The target is a BrnT family toxin from Pseudomonadota, and the sequence used here may be just one domain of the protein.

Target sequence: MDVRYELNGLSFVWDARKASINPLRHDGITFEQAATVFFDPLFRLVDASRHDEARDAVIGYDATARLLFVVHIERSDEVIRLISARRATQEERRTHEHS

The binding site draws on the target's strands (L10, L45, V46, D47, D56, H72, E74, I80), its loops (N8, G9, P41, L42, F43, E78) and the helical residues F38 and F39. It offers a mixture of hydrophobic side chains, acidic groups and accessible backbone. The binder is an 87-residue helical minibinder.

Starting design: MAIKPILKSYKEYLFKRLDKEKREEFLKYAKRLIKLAKKYEDKHKKQFNRLYWKLARNLYKNKGDPDKVLKNFIKKFEKFEKKVLSQ

Co-folded model of the target and the binder:
Amino acid sequence: MDVRYELNGLSFVWDARKASINPLRHDGITFEQAATVFFDPLFRLVDASRHDEARDAVIGYDATARLLFVVHIERSDEVIRLISARRATQEERRTHEHS
Amino acid sequence: MAIKPILKSYKEYLFKRLDKEKREEFLKYAKRLIKLAKKYEDKHKKQFNRLYWKLARNLYKNKGDPDKVLKNFIKKFEKFEKKVLSQ
């Protein structure tokens, strides 16, 4: 079941089951918190494709100053589908902080 | 606020890949966007956030084609400017 979420002018959508599981698997990180990363002025976009599915990730700080890696899909310029959110790895943090 | 890092990324990408004439064209439009944001962003925060996201995606998705990056930047800005000024 899809959940729609509006934040600061961007539109997000996610699967309710994945949203409930994500904080259990990833340090309490909710998809609402992950959405805030899209407003970090220093966010970076990277490829996160797996198999035959094109996916992107945004790396940036959420509203509580955690550096997150947020996997998403956007087919059009209208809605961002959140797939998963986790803390950035030590290597991803190192790369982000030296860019 | 978000505008400065995005424009810095565009400048770094385009200046390494485009000639002087196209660099100056980018700077002219970037200056207009900064001026528009200074005047209107507080009233239209949600619309500016959407623009910033679209500009970030343009740079990321088209980074093999610097002429397309510049063309799309200008096109997205001009469409956005018309919308803001008509409100």
């Amino acid at each position: 079941m899809d959940v729609r979420y509006e934040l600061n002018g961007l539109s997000f959508v996610w699967d309710a089951r994945k949203a409930s599981i994500n904080p259990l698997r990833h340090d309490g990180i909710t998809f609402e918190q992950a959405a805030t990363v899209f407003f970090d002025p220093l966010f970076r976009l990277v490829d996160a494709s797996r198999h035959d599915e094109a996916r992107d990730a945004v790396i940036g700080y959420d509203a509580t100053a955690r550096l997150l890696f947020v996997v998403h899909i956007e087919r059009s310029d209208e809605v961002i589908r959140l797939i998963s959110a986790r803390r950035a790895t030590q290597e991803e943090r190192r790369t982000h902080e030296h860019s | 606020m978000a505008i400065k890092p995005i424009l810095k990324s565009y400048k770094e990408y385009l200046f390494k890949r485009l000639d002087k004439e196209k660099r100056e064209e980018f700077l002219k439009y970037a200056k207009r966007l900064i001026k528009l944001a200074k005047k209107y962003e507080d009233k239209h925060k949600k619309q500016f956030n959407r623009l910033y996201w679209k500009l970030a995606r343009n740079l990321y998705k088209n980074k093999g084609d610097p002429d397309k990056v510049l063309k799309n930047f200008i096109k997205k800005f001009e469409k956005f400017e018309k919308k803001v000024l008509s409100q």

Helix 3 of the binder does most of the touching. Its W53 lies against target L10, F38, F43, L45 and I80 and hydrogen-bonds to E74, with binder R57 and Y60 following on successive turns. Near the binder's N-terminus, A2 and P5 meet the target loop around P41.

All structures here are computed, and every change in binding is a model's prediction rather than a measurement. Each variant is compared with the parent sequence, meaning the best design up to that point, and every edit is to the binder.

The likely effect of R57K is that binding gets weaker. From helix 3, the arginine rests against target E74 and forms salt bridges with E74 and D77. Lysine keeps the E74 interactions but loses D77, and a new salt bridge between binder K54 and target E78 does not make up the difference. Arginine spreads its charge over a broad, flat group that can engage several carboxylates at once, which probably suits this acidic patch better than lysine's compact amine.

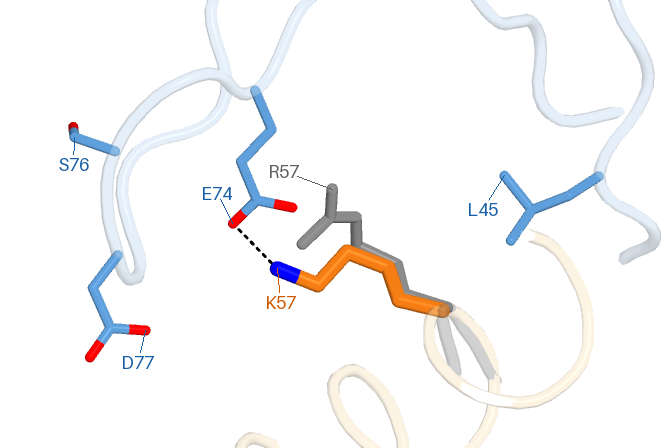
R57K near target E74 and D77, with the old side chain in gray, the new one in orange and target residues in blue. These views use one predicted model apiece and draw its polar contacts as dashes; some don't hold up in repeat predictions, and the text doesn't count them.

The predicted effect of R50K on binding is neutral. This helix 3 arginine touches target G9 and L10 and hydrogen-bonds to the G9 backbone, whereas lysine keeps only the L10 contact. The same substitution that was costly at position 57 is tolerated here, suggesting that the bond to G9 adds little. The parent sequence stays as it is.

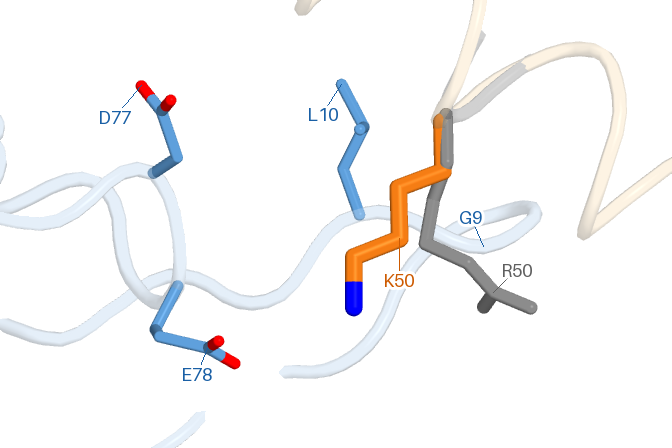
R50K beside target G9 and L10.

R57L seems, in the model, to hurt binding severely. Leucine has no charge with which to replace the salt bridges to target E74 and D77, and the binder can no longer be placed on the target with confidence. That leaves no new contacts to interpret, but losing the charge appears more damaging than reshaping it.

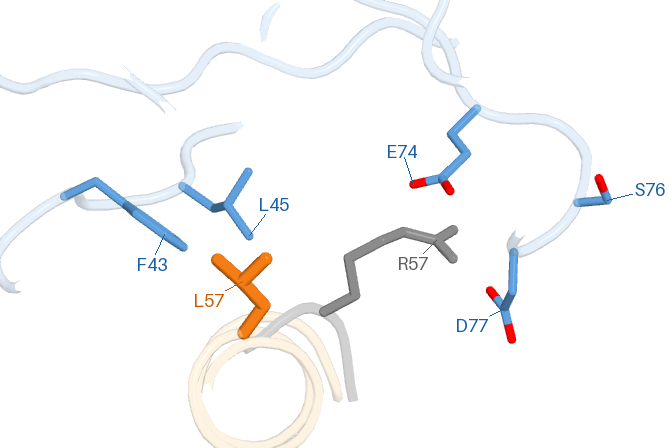
R57L laid onto the parent sequence's pose, near target E74 and D77.

Set R57Q+Y60T against the parent sequence, and the predicted advantage goes to the parent by a wide margin. Glutamine is polar but cannot form the arginine's salt bridges. One turn along helix 3, Y60 lies on target L45, V46 and D56, hydrogen-bonding to D56 and to the backbone of V46 and D47, and threonine is probably too short to do the same. No reliable pose emerges, and the blame cannot be divided between the edits.

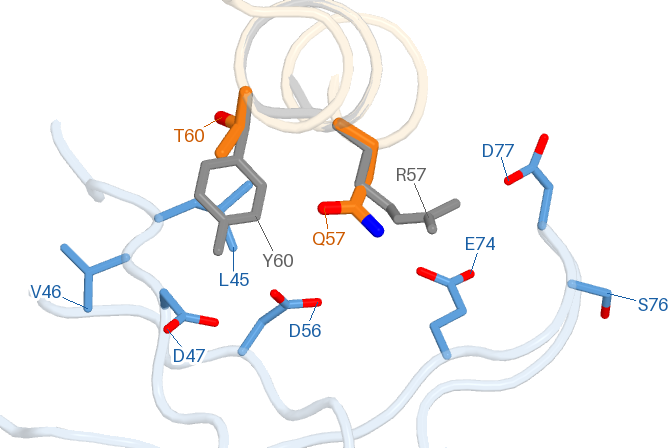
R57Q+Y60T laid onto the parent sequence's pose, with target L45, V46, D47, D56, E74 and D77.

Modeled next is K54R, and it appears to enhance binding. The lysine, also on helix 3, only grazes target D77. Arginine settles against D77, hydrogen-bonds to its backbone and forms a salt bridge with E74. The charge is the same, so the gain plausibly comes from arginine's longer reach and extra hydrogen-bond donors. K54R is carried forward into the parent sequence.

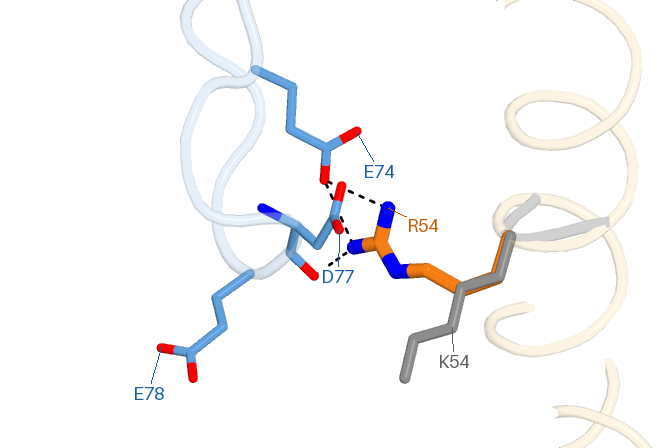
K54R with target E74, D77 and E78.

With R57F+Y60L, binding is expected to get much weaker. In the updated parent sequence, binder R57 forms salt bridges with target D56, E74 and D77 and bonds to the E74 backbone, while Y60 keeps its polar links to V46, D47 and D56. Neither replacement side chain can make such bonds, and the model finds no dependable arrangement of the complex. Hydrophobic bulk looks like a poor substitute along this acidic stretch, although neither edit is tested alone.

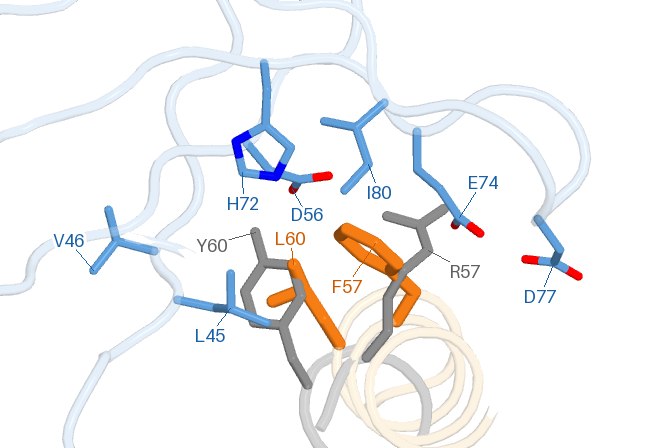
R57F+Y60L among target L45, V46, D56, E74 and D77.

R50K, now made alongside R54, has a neutral effect on computed binding. In this background the arginine at position 50 touches only target L10, and lysine does likewise. Binder M1 picks up a backbone hydrogen bond with target F39 and a contact with F43, with no evident benefit. The two long, basic residues seem interchangeable here, and arginine stays.

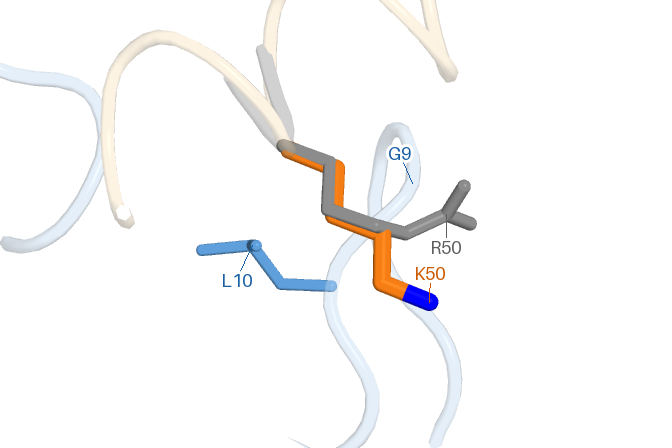
R50K next to target G9 and L10.

R50F+A56P seems to do great harm to predicted binding. Before the edits, binder R50 touches target L10 and binder A56 sits against target F43; afterward, the pose is too uncertain to read. Proline lacks a backbone NH and tends to break helices, so placing it between binder W53 and R57 could well distort helix 3. That is only an inference, since the bulky phenylalanine may also be responsible.

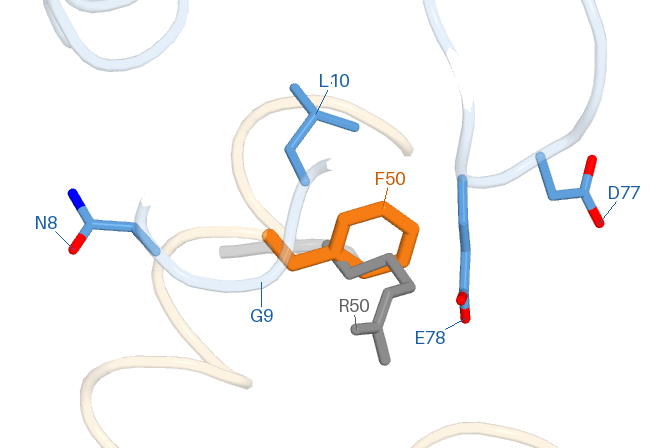
The R50F edit of R50F+A56P, near target N8, G9 and L10.

Between K46N+R57L and the parent sequence, the model favors the parent. At position 46 of helix 3, asparagine preserves lysine's contacts with target N8 and G9 and adds a hydrogen bond to the G9 backbone. Leucine at 57 still touches target E74 but gives up the arginine's salt bridges and backbone bond, and binder W53 loses its hydrogen bond to E74. Given the earlier results, R57L is the likelier cause. The setback is smaller than for R57L before, perhaps because R54 now supplies nearby positive charge, though N46 could also contribute.

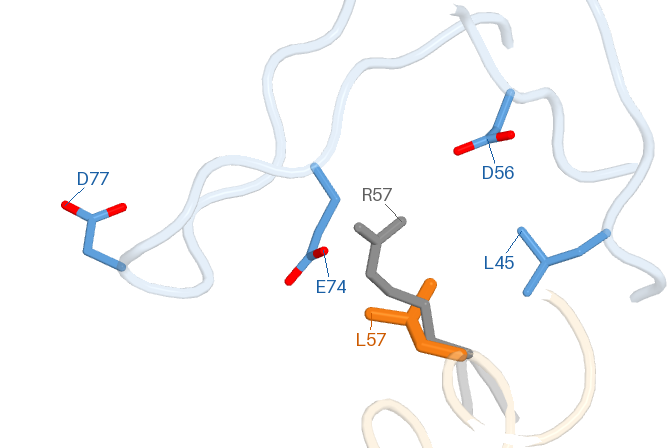
The R57L edit of K46N+R57L, with target L45, D56, E74 and D77.

When S9D is modeled, it appears to leave binding unaffected. The serine, on helix 1, has no consistent contact with the target, while aspartate forms a salt bridge with target R44. Binder M1 also gains contacts with target F39 and F43, and W53 with E74. The contacts do not explain the tie, although an exposed salt bridge often yields little because both charges must give up water. The edit is not kept.

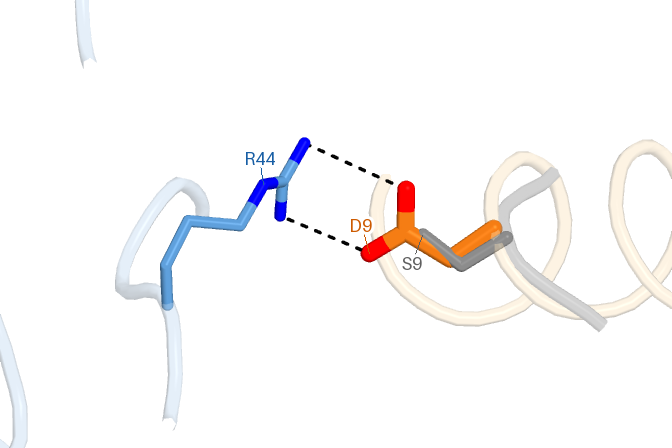
S9D and target R44.

P5S is likely to weaken binding. At this helix 1 position, the proline ring nestles against target P41 and L42. Serine trades that fit for a hydrogen bond to the P41 backbone. The loop presents nonpolar side chains here, and covering them seems to be worth more than the added bond.

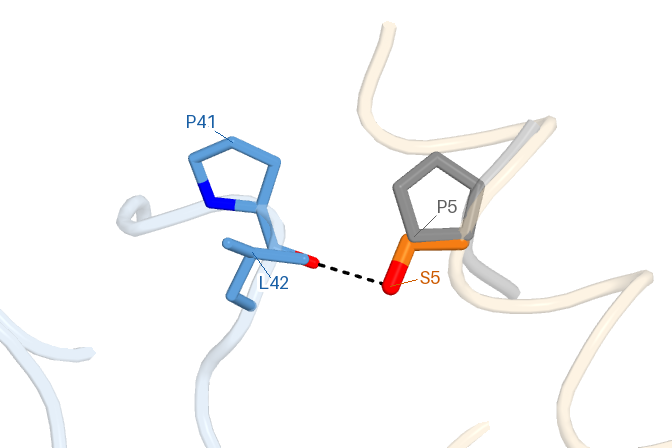
P5S beside target P41 and L42.

The modeled effect of Y52R+Y60H on binding is positive. On helix 3, Y52 has no lasting contact with the target, and arginine in its place only brushes target F39. Histidine at 60 retains tyrosine's contacts with target L45 and V46 and its hydrogen bond to D56, but drops the backbone bonds to V46 and D47. Binder W53 gains contact with target E74, while R57 loses its salt bridge to D56 and its bond to the E74 backbone.

These changes do not readily explain the gain, and neither edit can claim it alone. They do suggest that a smaller polar ring is enough at position 60, a feature both threonine and leucine lacked. Both edits join K54R in the parent sequence.

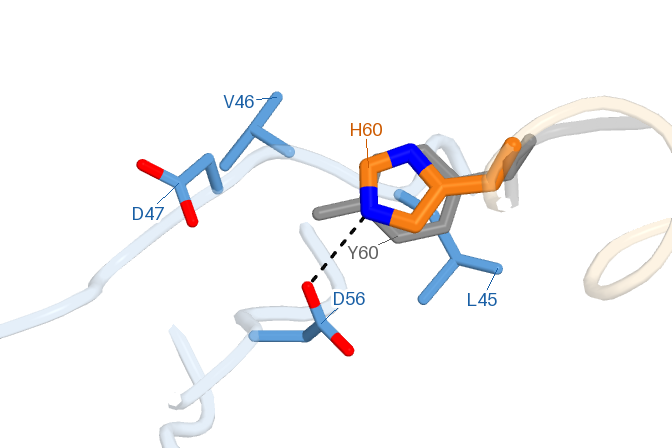
The Y60H edit of Y52R+Y60H, with target L45, V46, D47 and D56.

A37S+V84I seems not to matter for predicted binding. Position 37 is on helix 2 and position 84 on helix 4, and neither makes regular contact with the target before or after. A tie is unsurprising for conservative changes away from the interface, and they are left behind.

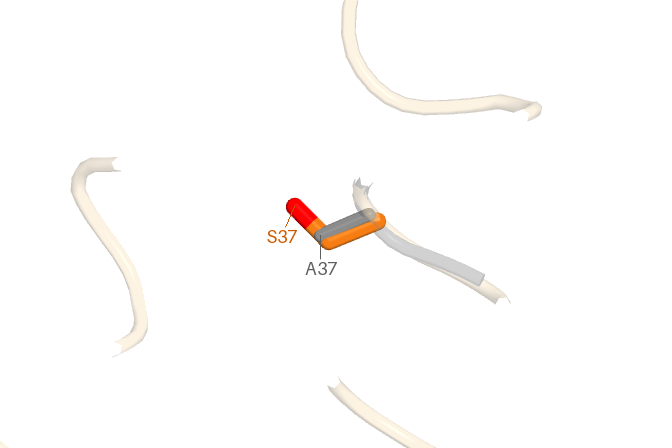
The A37S edit of A37S+V84I, with no target residue close enough to be drawn.

K61H against the parent sequence is a computed tie. This helix 3 lysine formed a salt bridge with target D56 in the starting design, but has no stable contact in the present one. Histidine adds a hydrogen bond to D56, while binder W53 loses its packing against target E74. Binder H60 already bonds to D56, so another partner may add little. Lysine remains.

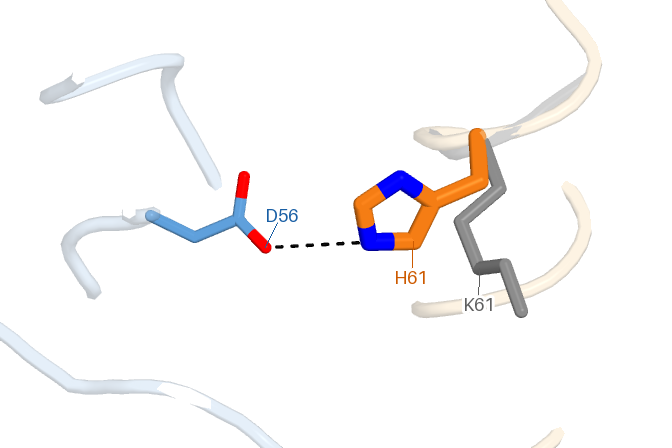
K61H and target D56.

In the model of P5Y+K61H, binding looks essentially unchanged. Tyrosine covers target P41 and L42 as proline does, and H61 again bonds to target D56. Since K61H alone is neutral, tyrosine appears to be a fair substitute for proline. Together with the serine result, this suggests that position 5 needs a surface to lay on the loop, and that more than one kind of ring can provide it. Neither edit is adopted.

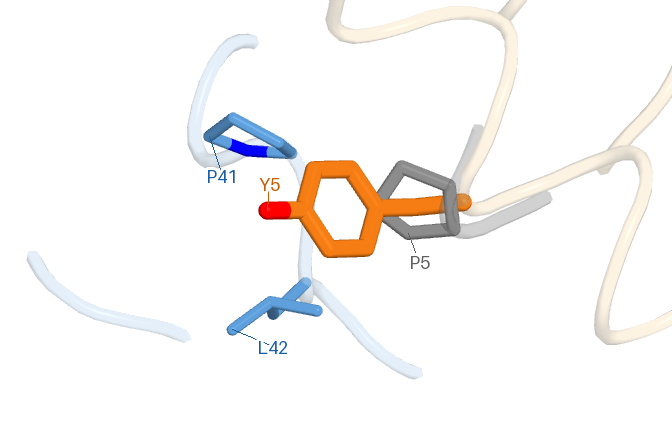
The P5Y edit of P5Y+K61H, beside target P41 and L42.

K46D is expected to make binding neither stronger nor weaker. Aspartate touches target N8 and G9 just as lysine does, despite being shorter and opposite in charge. Those target residues are uncharged, which may be why the reversal matters so little. The parent sequence keeps K46.

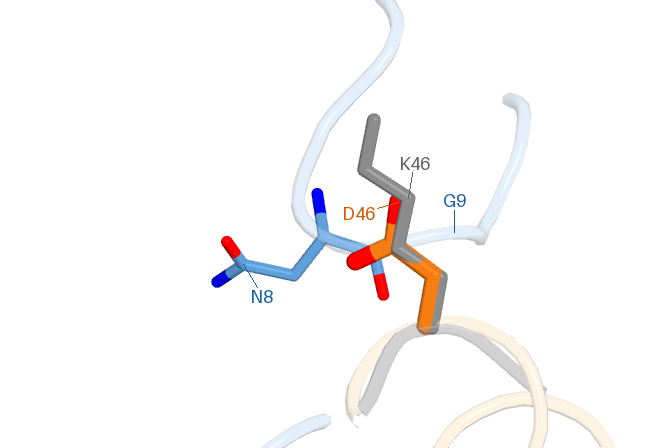
K46D near target N8 and G9.

The best design overall carries Y52R+K54R+Y60H. It is predicted to bind better than the starting design, and its interface is modeled with confidence.

Final design: MAIKPILKSYKEYLFKRLDKEKREEFLKYAKRLIKLAKKYEDKHKKQFNRLRWRLARNLHKNKGDPDKVLKNFIKKFEKFEKKVLSQ

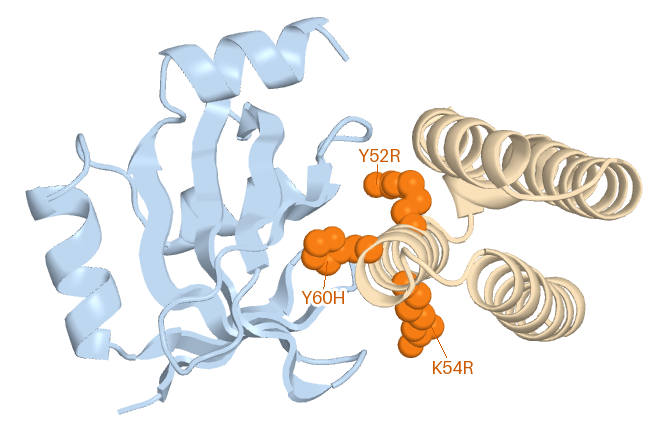
The whole final complex, with the target in pale blue, the binder in pale orange and the side chains that differ from the start as orange spheres.

The predictions favor a binder that lays an intact helix across this site, with a large aromatic residue at its center. Binder W53 fills that role, touching target L10, F38, F43, L45, H72, E74 and I80 and hydrogen-bonding to E74. Binder A56 rests on target F43, and N49 touches F39 and bonds to the N8 backbone. W53 and N49 are never edited, so their importance is inferred from contacts alone.

Facing the acidic patch around target E74, the predictions favor arginine. The evidence is clearest at binder position 57, where every variant with a replacement fares worse. Arginine also beats lysine at 54, although R54 is not among the final model's steady contacts. Position 60 suits a polar ring that can lie on target L45 and V46 and bond to D56, with histidine favored in the company of R52. Position 5 suits proline or tyrosine against target P41 and L42, while positions 9, 46, 50 and 61 tolerate some variation.

The changes to avoid are removing the charge at 57, putting serine at 5 and, probably, placing proline within helix 3. An extra hydrogen bond or salt bridge at the rim of the site is not, by itself, a reason to expect tighter binding.